Refining an antibody against a Methylobacterium DUF6894 protein

The starting design is an antibody Fv modelled against a DUF6894 domain-containing protein from Methylobacterium, where it sits across an acidic helical stretch and the neighbouring strand and loops.

Starting design: VH: QVQLVQSGAEVKKPGSSVKVSCKASGGSFLGYAMHWVRQAPGQGLEYLGYIFPRFNYTNYNEKFKGRVTITADKSTSTAYMELSSLRSEDTAVYYCARDTFEPDGTLSEYWGQGTMVTVSS VL: DVVMTQSPLSLPVTLGQPASISCRSSQSLLSRNGDNSLYWFQQRPGQSPRRLIYKASNRDSGVPDRFSGSGSGTDFTLKISRVEAEDVGVYYCMQRVQSPITFGQGTKLEIK

Target: MASNFYFDLRGSRTVIIDQEGIVAKDLNEAIVEALAALREMRASGELDEFGDGWKLAIRDDKGVVQKAFSIW

The predicted pose of the binder on its target:
């Protein structure tokens, strides 16, 4: 069953909360989508303004962070 | 082929708001940021901000903070830029732009045709 | 804000001759993964801008190989090996190492 996943950008003192989310079949699909986006954002330069320690966190519809990736 | 089609020209009075749309076709709407840039007549480029639809993440130029709002509608593949409390110096052509990865792995950038916003008495 | 300074601001060039545009930033544009976050754009008369170069030296898809970018840190150059009539327009450098994204003032290339 598809469910909502939220992609928060988390720094050491700052959290950018995703209020909209995306619909994915499961966590694996959400992870695949998040990693593809990170790869493309690195290549296009969209992550250049973010420092070390920033992470992309996948949060489920119960508010639980299921996975987090360093954006670098 | 990726296309970005913007809404038509607008004439506005000082103090009002404008909302410019940018419809994307072709390519992935969710996978890339949509950037907004403006250019006053005879002047250079000035950056407003972006939205990354997949992550619902926005970043605004501090100069426009409090006056600019950038949103996206994933169901129609359309991004919006709204600028409030308009002044005569906001008269400009407003552009949307985005990157895409081509199937061959190369990076391409696409721009909308521009939307002239005129703020006058 | 990172200040981007271009020179020259006006560049008349004879057809078939090379052209060179300089861009200097007020701070290093080197990102954490070793890339220079410096981009070059072309705006032909009456058209939307078009990115030519990303990450200082990489040509965008469909950009002719007569365009090349070089430089590192704070000092960058766009070169056109043989200027063609279609190259007339304004050229901008841009950085995105630090928010907000900022552009240089522009260099107007004209055929003399």
């Amino acid at each position: 069953m598809a469910s909502n996943f939220y992609f928060d950008l988390r720094g050491s003192r700052t959290v950018i909360i995703d209020q909209e989310g995306i619909v994915a079949k499961d966590l694996n699909e959400a992870i695949v989508e998040a990693l593809a986006a990170l790869r493309e954002m690195r290549a296009s330069g969209e992550l250049d303004e973010f420092g070390d320690g920033w992470k992309l966190a996948i949060r489920d519809d119960k508010g639980v962070v299921q996975k987090a990736f360093s954006i670098w | 082929q990726v296309q970005l089609v913007q809404s038509g020209a607008e004439v506005k009075k000082p103090g009002s708001s404008v909302k410019v749309s940018c419809k994307a076709s072709g390519g992935s709407f969710l996978g890339y940021a949509m950037h907004w840039v403006r250019q006053a007549p005879g002047q250079g480029l000035e950056y407003l901000g972006y939205i990354f639809p997949r992550f619902n993440y926005t970043n605004y130029n501090e100069k426009f903070k409090g006056r600019v709002t950038i949103t996206a509608d994933k169901s129609t593949s359309t991004a919006y830029m709204e600028l409030s409390s308009l002044r005569s110096e906001d008269t400009a052509v407003y552009y949307c732009a985005r990157d895409t990865f081509e199937p061959d792995g190369t990076l391409s950038e696409y721009w909308g045709q521009g939307t002239m916003v005129t703020v006058s008495s | 804000d990172v200040v981007m300074t271009q020179s020259p601001l006006s560049l008349p060039v004879t057809l078939g001759q090379p052209a060179s545009i300089s861009c200097r930033s007020s701070q290093s544009l080197l990102s954490r993964n070793g890339d220079n976050s410096l981009y070059w754009f072309q705006q032909r008369p009456g058209q939307s801008p078009r990115r030519l170069i990303y990450k200082a030296s990489n040509r965008d898809s469909g950009v002719p190989d007569r365009f090349s970018g070089s430089g590192s840190g704070t000092d960058f150059t766009l070169k056109i090996s043989r200027v063609e009539a279609e190259d007339v327009g304004v050229y901008y450098c841009m950085q995105r190492v630090q928010s907000p994204i900022t552009f240089g003032q522009g260099t107007k290339l004209e055929i003399k």

Residues are numbered sequentially along each chain, not by an antibody scheme. All structures and binding changes described here are computed predictions, and none has been checked by experiment.

In CDR-H2, heavy-chain F52, F55 and Y57 cover a hydrophobic patch that includes target F7, L9, I16 and M41. CDR-H1 and CDR-H3 meet target E40, A43, S44 and E46, while the light chain gathers around target D48, D52 and W72. Each design is built on and compared with the reference, the best design so far, which is initially this one.

What happens with heavy-chain N59L and light-chain K55N together? Predicted affinity falls. In the reference, heavy-chain N59 in CDR-H2 hydrogen-bonds to target E49, and light-chain K55 in CDR-L2 forms a salt bridge with target D48 and a hydrogen bond to the R42 backbone. Leucine cannot make the first bond and asparagine lacks the charge, so either may be responsible, but the new complex cannot be modelled reliably.

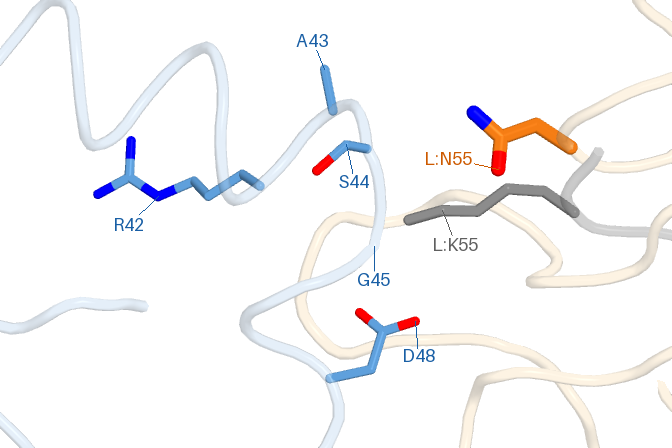
Light-chain K55N is shown near target R42, G45 and D48, with the old side chain gray, the new one orange and target residues blue. Here and below, any dashes link polar atoms that lie close in one sampled model; the discussion ignores those that don't recur across predictions.

How does heavy-chain F52Y fare alongside light-chain R96S? The design is a poorer predicted binder. Heavy-chain F52 rests against target M41 and E46, and light-chain R96 in CDR-L3 hydrogen-bonds to the backbone of target S44 and lies against G45. Serine may be too short to reach, or the tyrosine hydroxyl may fit badly. The new pose is too uncertain to tell.

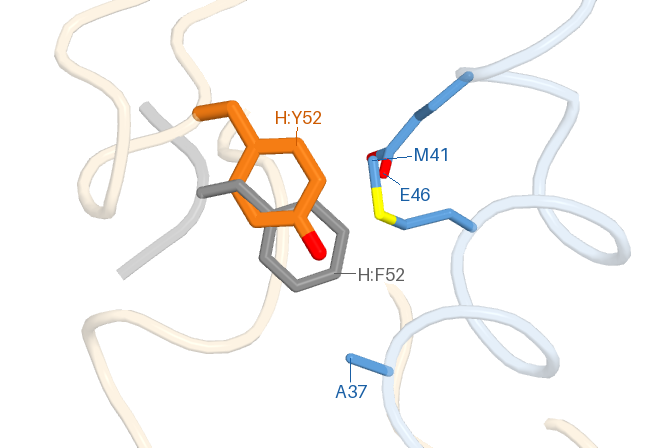
Heavy-chain F52Y is shown with target A37, M41 and E46.

What about heavy-chain G31Q with Y57P? This pair is predicted to be deleterious. Heavy-chain G31 in CDR-H1 only grazes target E40, whereas heavy-chain Y57 lies against target L9, I16 and F50. Proline removes that aromatic ring and constrains the backbone, a plausible cause, although there is no dependable structure and the glutamine may contribute.

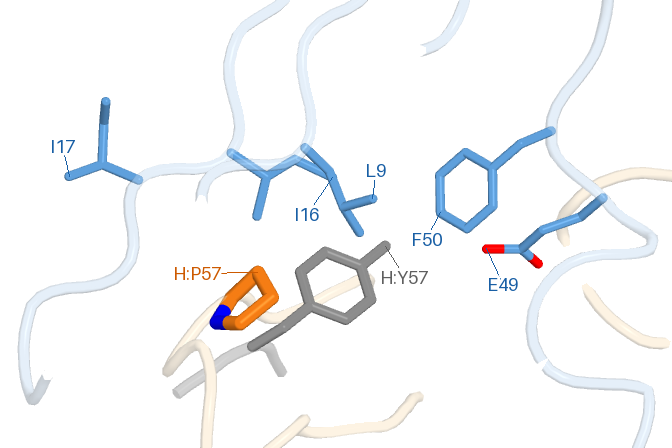
Heavy-chain Y57P is shown with target L9, I16 and F50.

Does heavy-chain Y57F alone make a difference? It brings a predicted loss. Only a hydroxyl is removed, and the tyrosine's hydrophobic contacts with target L9, I16 and F50 do not explain why that matters. No trustworthy pose emerges for this design either.

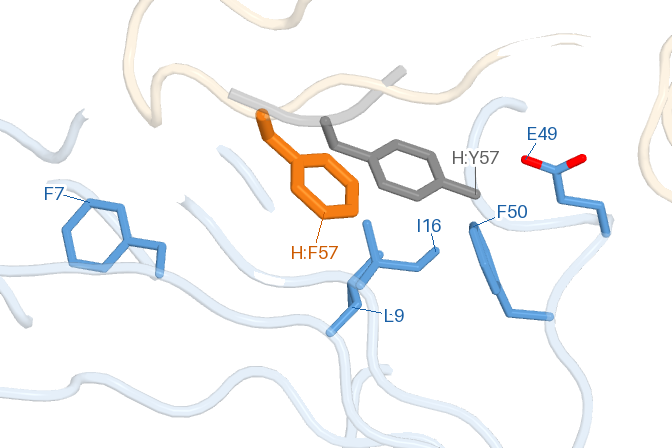
Heavy-chain Y57F is shown with target L9, I16, E49 and F50.

What follows from heavy-chain Y32D and light-chain R32H? Predicted affinity stays about level, and the starting design remains the reference. In CDR-H1, the aspartate gives up the tyrosine's hydrogen bond to target E40 and sits near the target's negative E46. In CDR-L1, the histidine replaces a salt bridge to target D52 with a hydrogen bond and still touches W72. Heavy-chain K74, in the framework, gains a hydrogen bond to target Q19. These effects may be small or may cancel.

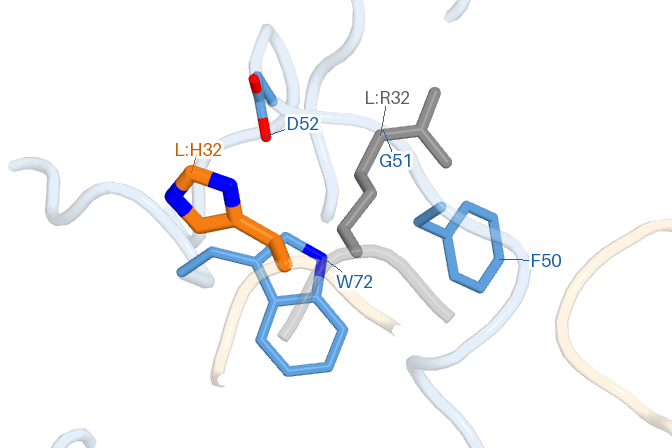
Light-chain R32H is shown with target G51, D52 and W72.

How do heavy-chain G31K and F52W perform together? Predicted affinity rises sharply, and this design becomes the reference. Where glycine hardly reaches target E40, lysine forms a salt bridge. Tryptophan keeps the contacts with target M41 and E46 and extends to L9. Both the complementary charge and the broader ring plausibly help, but this design cannot divide the credit.

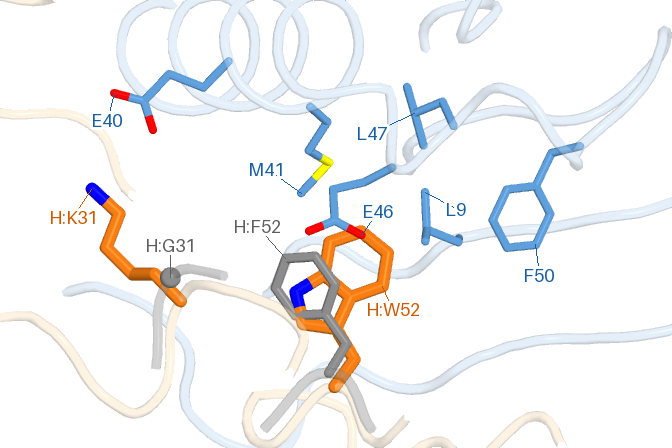
Heavy-chain F52W and G31K are shown with target L9, E40, M41 and E46, with the old binder laid onto the new pose.

What does heavy-chain R54D do? It causes a large predicted loss. This CDR-H2 arginine, which starts out against target F7 and E33, lies on target D18 and E20 in the present reference and forms a salt bridge with D18. Aspartate keeps a backbone hydrogen bond to target Q19 but puts a negative charge beside both acids, probably turning attraction into repulsion.

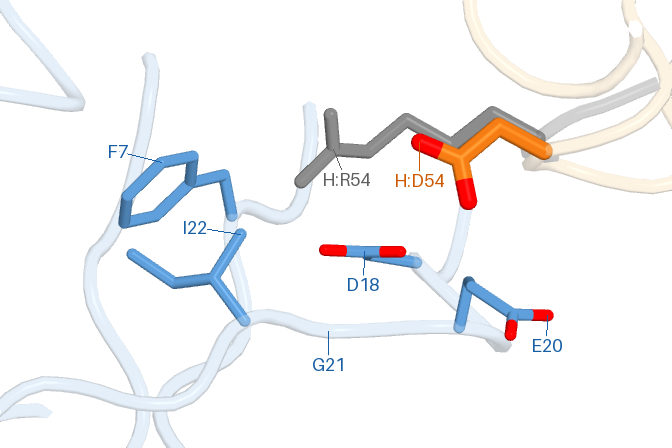
Heavy-chain R54D is shown with target D18 and E20.

And light-chain S31L? The design is a better predicted binder and becomes the reference. The serine in CDR-L1 makes only marginal contact with target D48, while leucine settles against both D48 and W72. A larger nonpolar side chain seems to fill unused space beside the target's tryptophan. Heavy-chain D99 also gains contact with target S44.

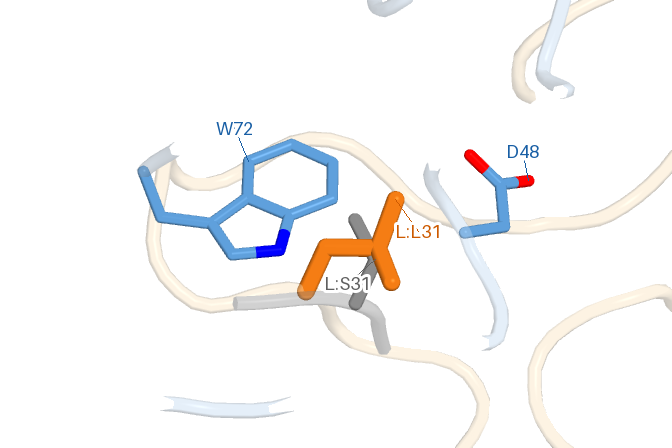
Light-chain S31L is shown with target D48 and W72.

What is the effect of light-chain V97L? It is predicted to be neutral and is not kept. Valine and leucine at this CDR-L3 position both merely brush target D48 and E49, so the extra carbon apparently finds little to do.

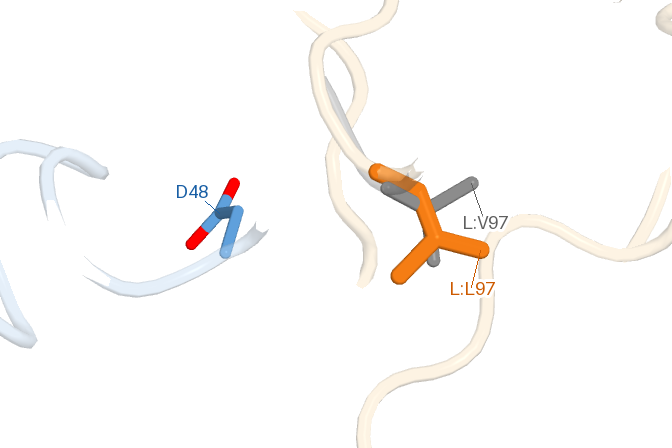
Light-chain V97L is shown with target D48.

How does the interface respond to light-chain S37R? Predicted affinity falls steeply. The serine in CDR-L1 hydrogen-bonds to target D48, and arginine makes a salt bridge there instead. However, light-chain L31 loses contact with target D48, and heavy-chain Y50 and D99 lose their packing against target E49 and S44, respectively. The long side chain probably disturbs its neighbours more than its charge can repay.

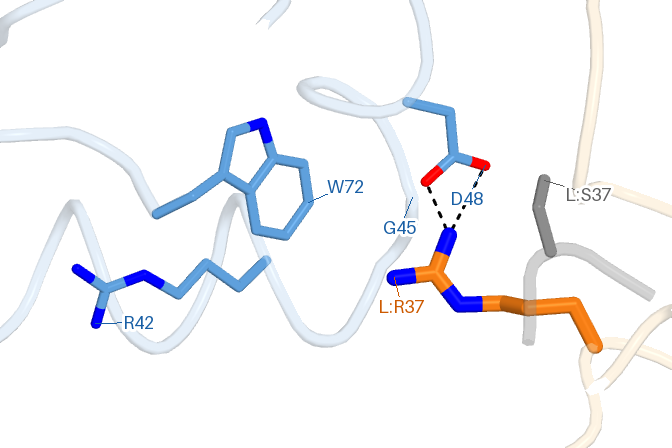
Light-chain S37R is shown with target R42, G45, D48 and W72.

What comes of heavy-chain F55K with light-chain V97I? The pair is predicted to be strongly deleterious. Heavy-chain F55 lies against target L9, I16, D18 and M41. Lysine touches target L9, I16 and I17, leaving M41 and bringing a charge to a largely nonpolar patch. The isoleucine stays as peripheral as the valine, which makes F55K the likelier cause.

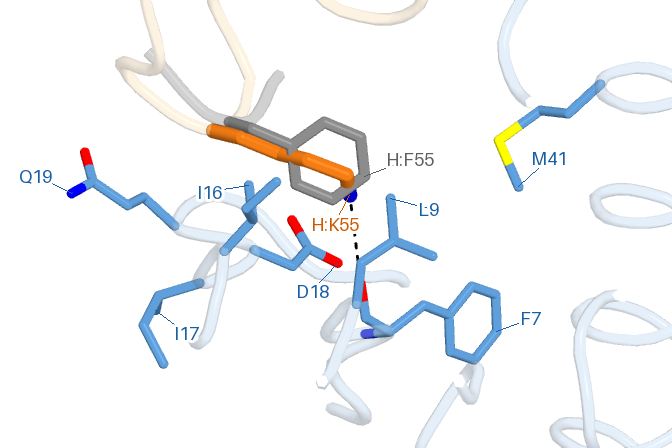
Heavy-chain F55K is shown with target L9, I16, I17, D18 and M41.

Does light-chain V97P alter predicted affinity? It leaves it essentially unchanged, and valine stays. Proline also just skims target D48 and E49, suggesting that this edge position tolerates even a constrained backbone.

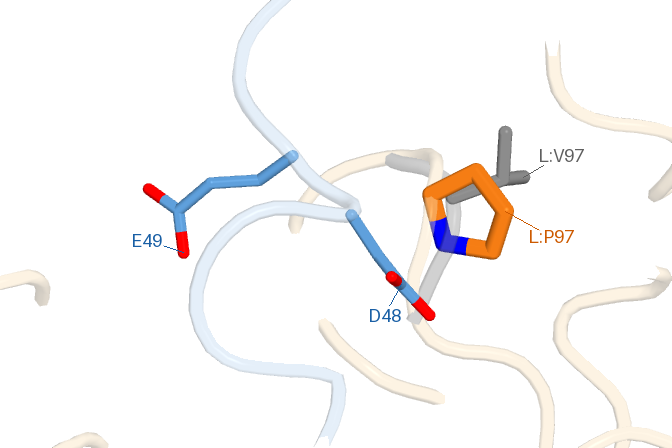
Light-chain V97P is shown with target D48 and E49.

What if heavy-chain F55V is combined with F101Y? The result is a much poorer predicted binder. Valine touches target I16, I17 and D18 but no longer reaches L9 or M41, and neighbouring heavy-chain R54 trades its backbone bond to target Q19 for a hydrogen bond to the backbone of target G21. In CDR-H3, the tyrosine keeps the phenylalanine's contacts with target E40 and A43. Suspicion again falls on the missing ring at heavy-chain 55, though that substitution is not tested alone.

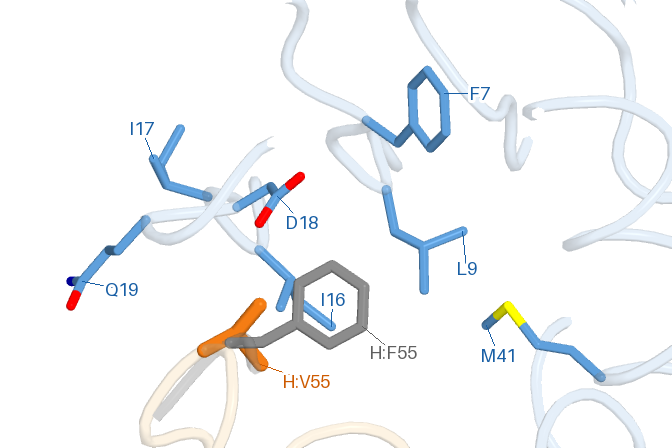
Heavy-chain F55V is shown with target L9, I16, I17, D18 and M41.

How does heavy-chain W52M compare with the reference? Predicted affinity falls. Tryptophan presses against target L9, M41 and E46, whereas methionine scarcely meets them, and heavy-chain F55 also loses target M41. Hydrophobic character alone seems insufficient here without the broad, rigid ring.

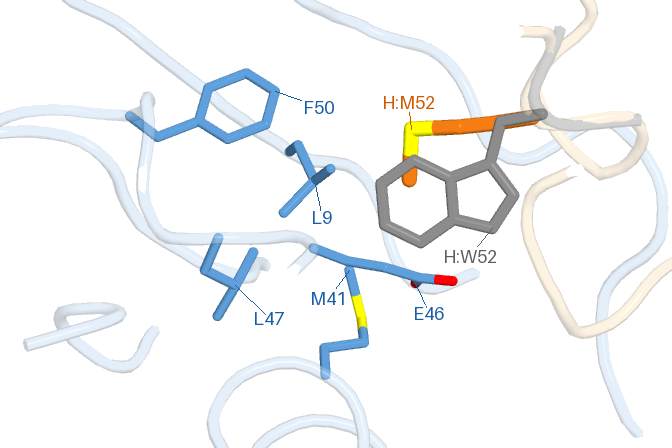
Heavy-chain W52M is shown with target L9, M41 and E46.

What do heavy-chain R54K and light-chain S37P bring? Predicted affinity falls sharply. Lysine preserves the salt bridge to target D18 and the backbone bond to Q19, though it loses E20. Proline cannot make serine's hydrogen bond to target D48, and light-chain L31 and R32 lose their contacts with target D48 and W72, respectively. A disturbed CDR-L1 may matter most, but the two effects are not separated.

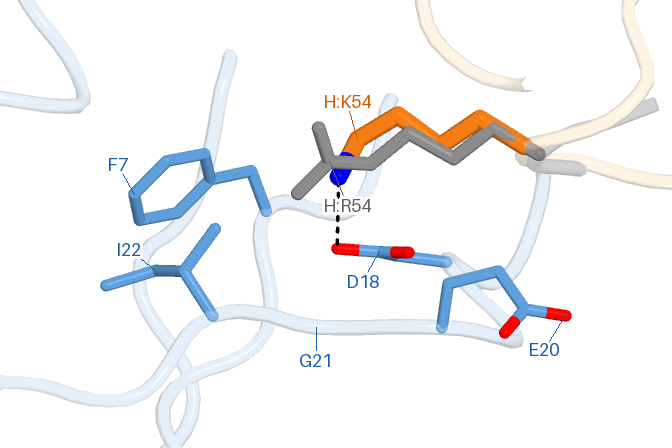
Heavy-chain R54K is shown with target D18 and E20.

Where do heavy-chain L30R and W52Y lead? They give a large predicted loss. In CDR-H1, arginine adds a salt bridge to target E20, which leucine simply rests against. Tyrosine retains target M41 and E46 but loses L9. Target E46 also trades its hydrogen bond from the heavy-chain A33 backbone for one from heavy-chain H35. Losing tryptophan is the likelier cause, given W52M, but the arginine may share the blame.

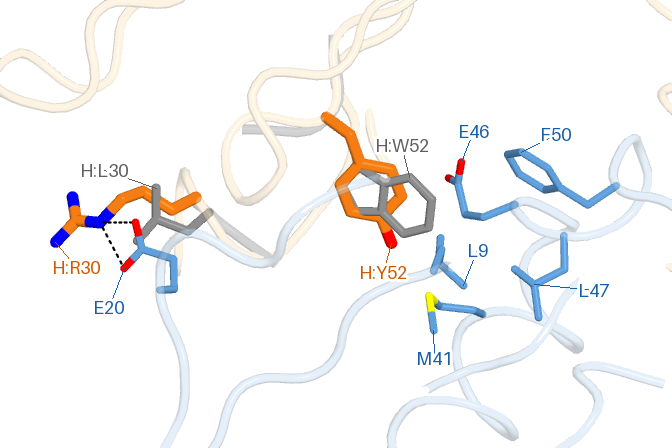
Heavy-chain W52Y and L30R are shown with target L9, E20, M41 and E46.

How about heavy-chain N59R with light-chain R32K? The pair is predicted to be neutral, so the reference stands. Arginine turns a hydrogen bond with target E49 into a salt bridge, while heavy-chain Y50 loses its packing there, perhaps offsetting any benefit. Lysine reproduces the old contacts with target D52 and W72.

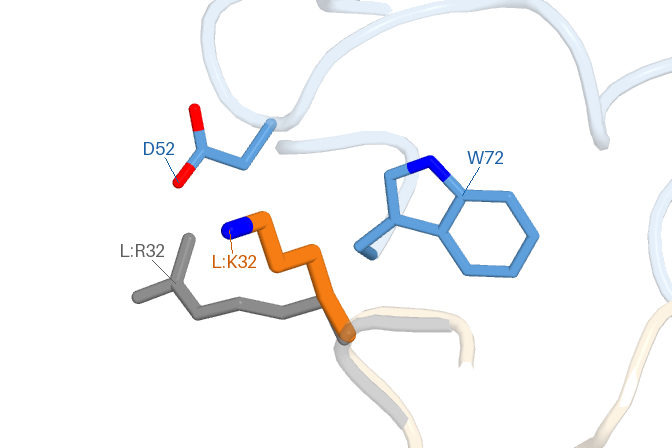
Light-chain R32K is shown with target D52 and W72.

What results from heavy-chain F101D and light-chain R32G? There is a predicted gain, and the design becomes the reference. The direct contacts do not explain it: aspartate gives up packing against target E40 and A43 and sits near E40's negative charge, while glycine loses the salt bridge to target D52. Heavy-chain K31, Y32 and F55 do gain packing against target E40, S44 and I17, respectively, so removing bulk may let the interface settle.

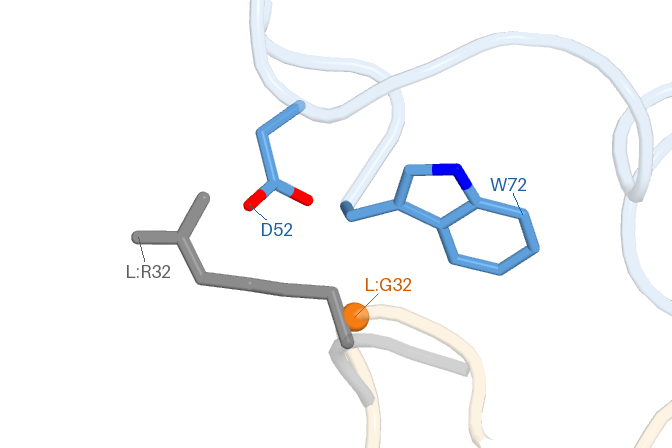
Light-chain R32G is shown with target D52 and W72.

This design is the best overall, a far better predicted binder than the start, with a confidently modelled interface. It carries heavy-chain G31K, F52W and F101D and light-chain S31L and R32G.

Final design: VH: QVQLVQSGAEVKKPGSSVKVSCKASGGSFLKYAMHWVRQAPGQGLEYLGYIWPRFNYTNYNEKFKGRVTITADKSTSTAYMELSSLRSEDTAVYYCARDTDEPDGTLSEYWGQGTMVTVSS VL: DVVMTQSPLSLPVTLGQPASISCRSSQSLLLGNGDNSLYWFQQRPGQSPRRLIYKASNRDSGVPDRFSGSGSGTDFTLKISRVEAEDVGVYYCMQRVQSPITFGQGTKLEIK

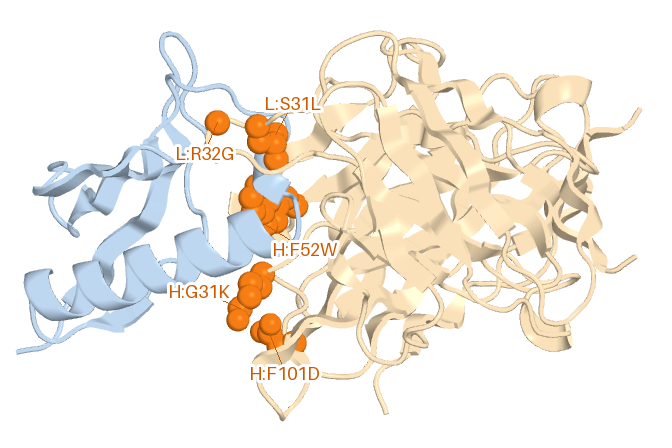
The final complex is shown with the target pale blue, the binder pale orange and the side chains that differ from the start as orange spheres.

For this target, the predictions favor an aromatic CDR-H2 over target L9, I16 and M41, with tryptophan at heavy-chain 52, phenylalanine at 55 and tyrosine at 57. Around it they favor positive charge facing the acids: heavy-chain R54 beside target D18 and E20 and, on evidence from paired substitutions only, heavy-chain K31 at target E40 and light-chain K55 and R96 near target D48 and E46. They also favor a small hydrogen-bonding residue at light-chain 37 against target D48, and a nonpolar one at light-chain 31 against target W72.

Light-chain 32 and 97 appear tolerant, and heavy-chain 101 need not be aromatic. The predictions disfavor an acid at heavy-chain 54, smaller or charged replacements for the central rings, and arginine or probably proline at light-chain 37. Even on this acidic surface, a new salt bridge is no guarantee of a predicted gain when the surrounding packing suffers.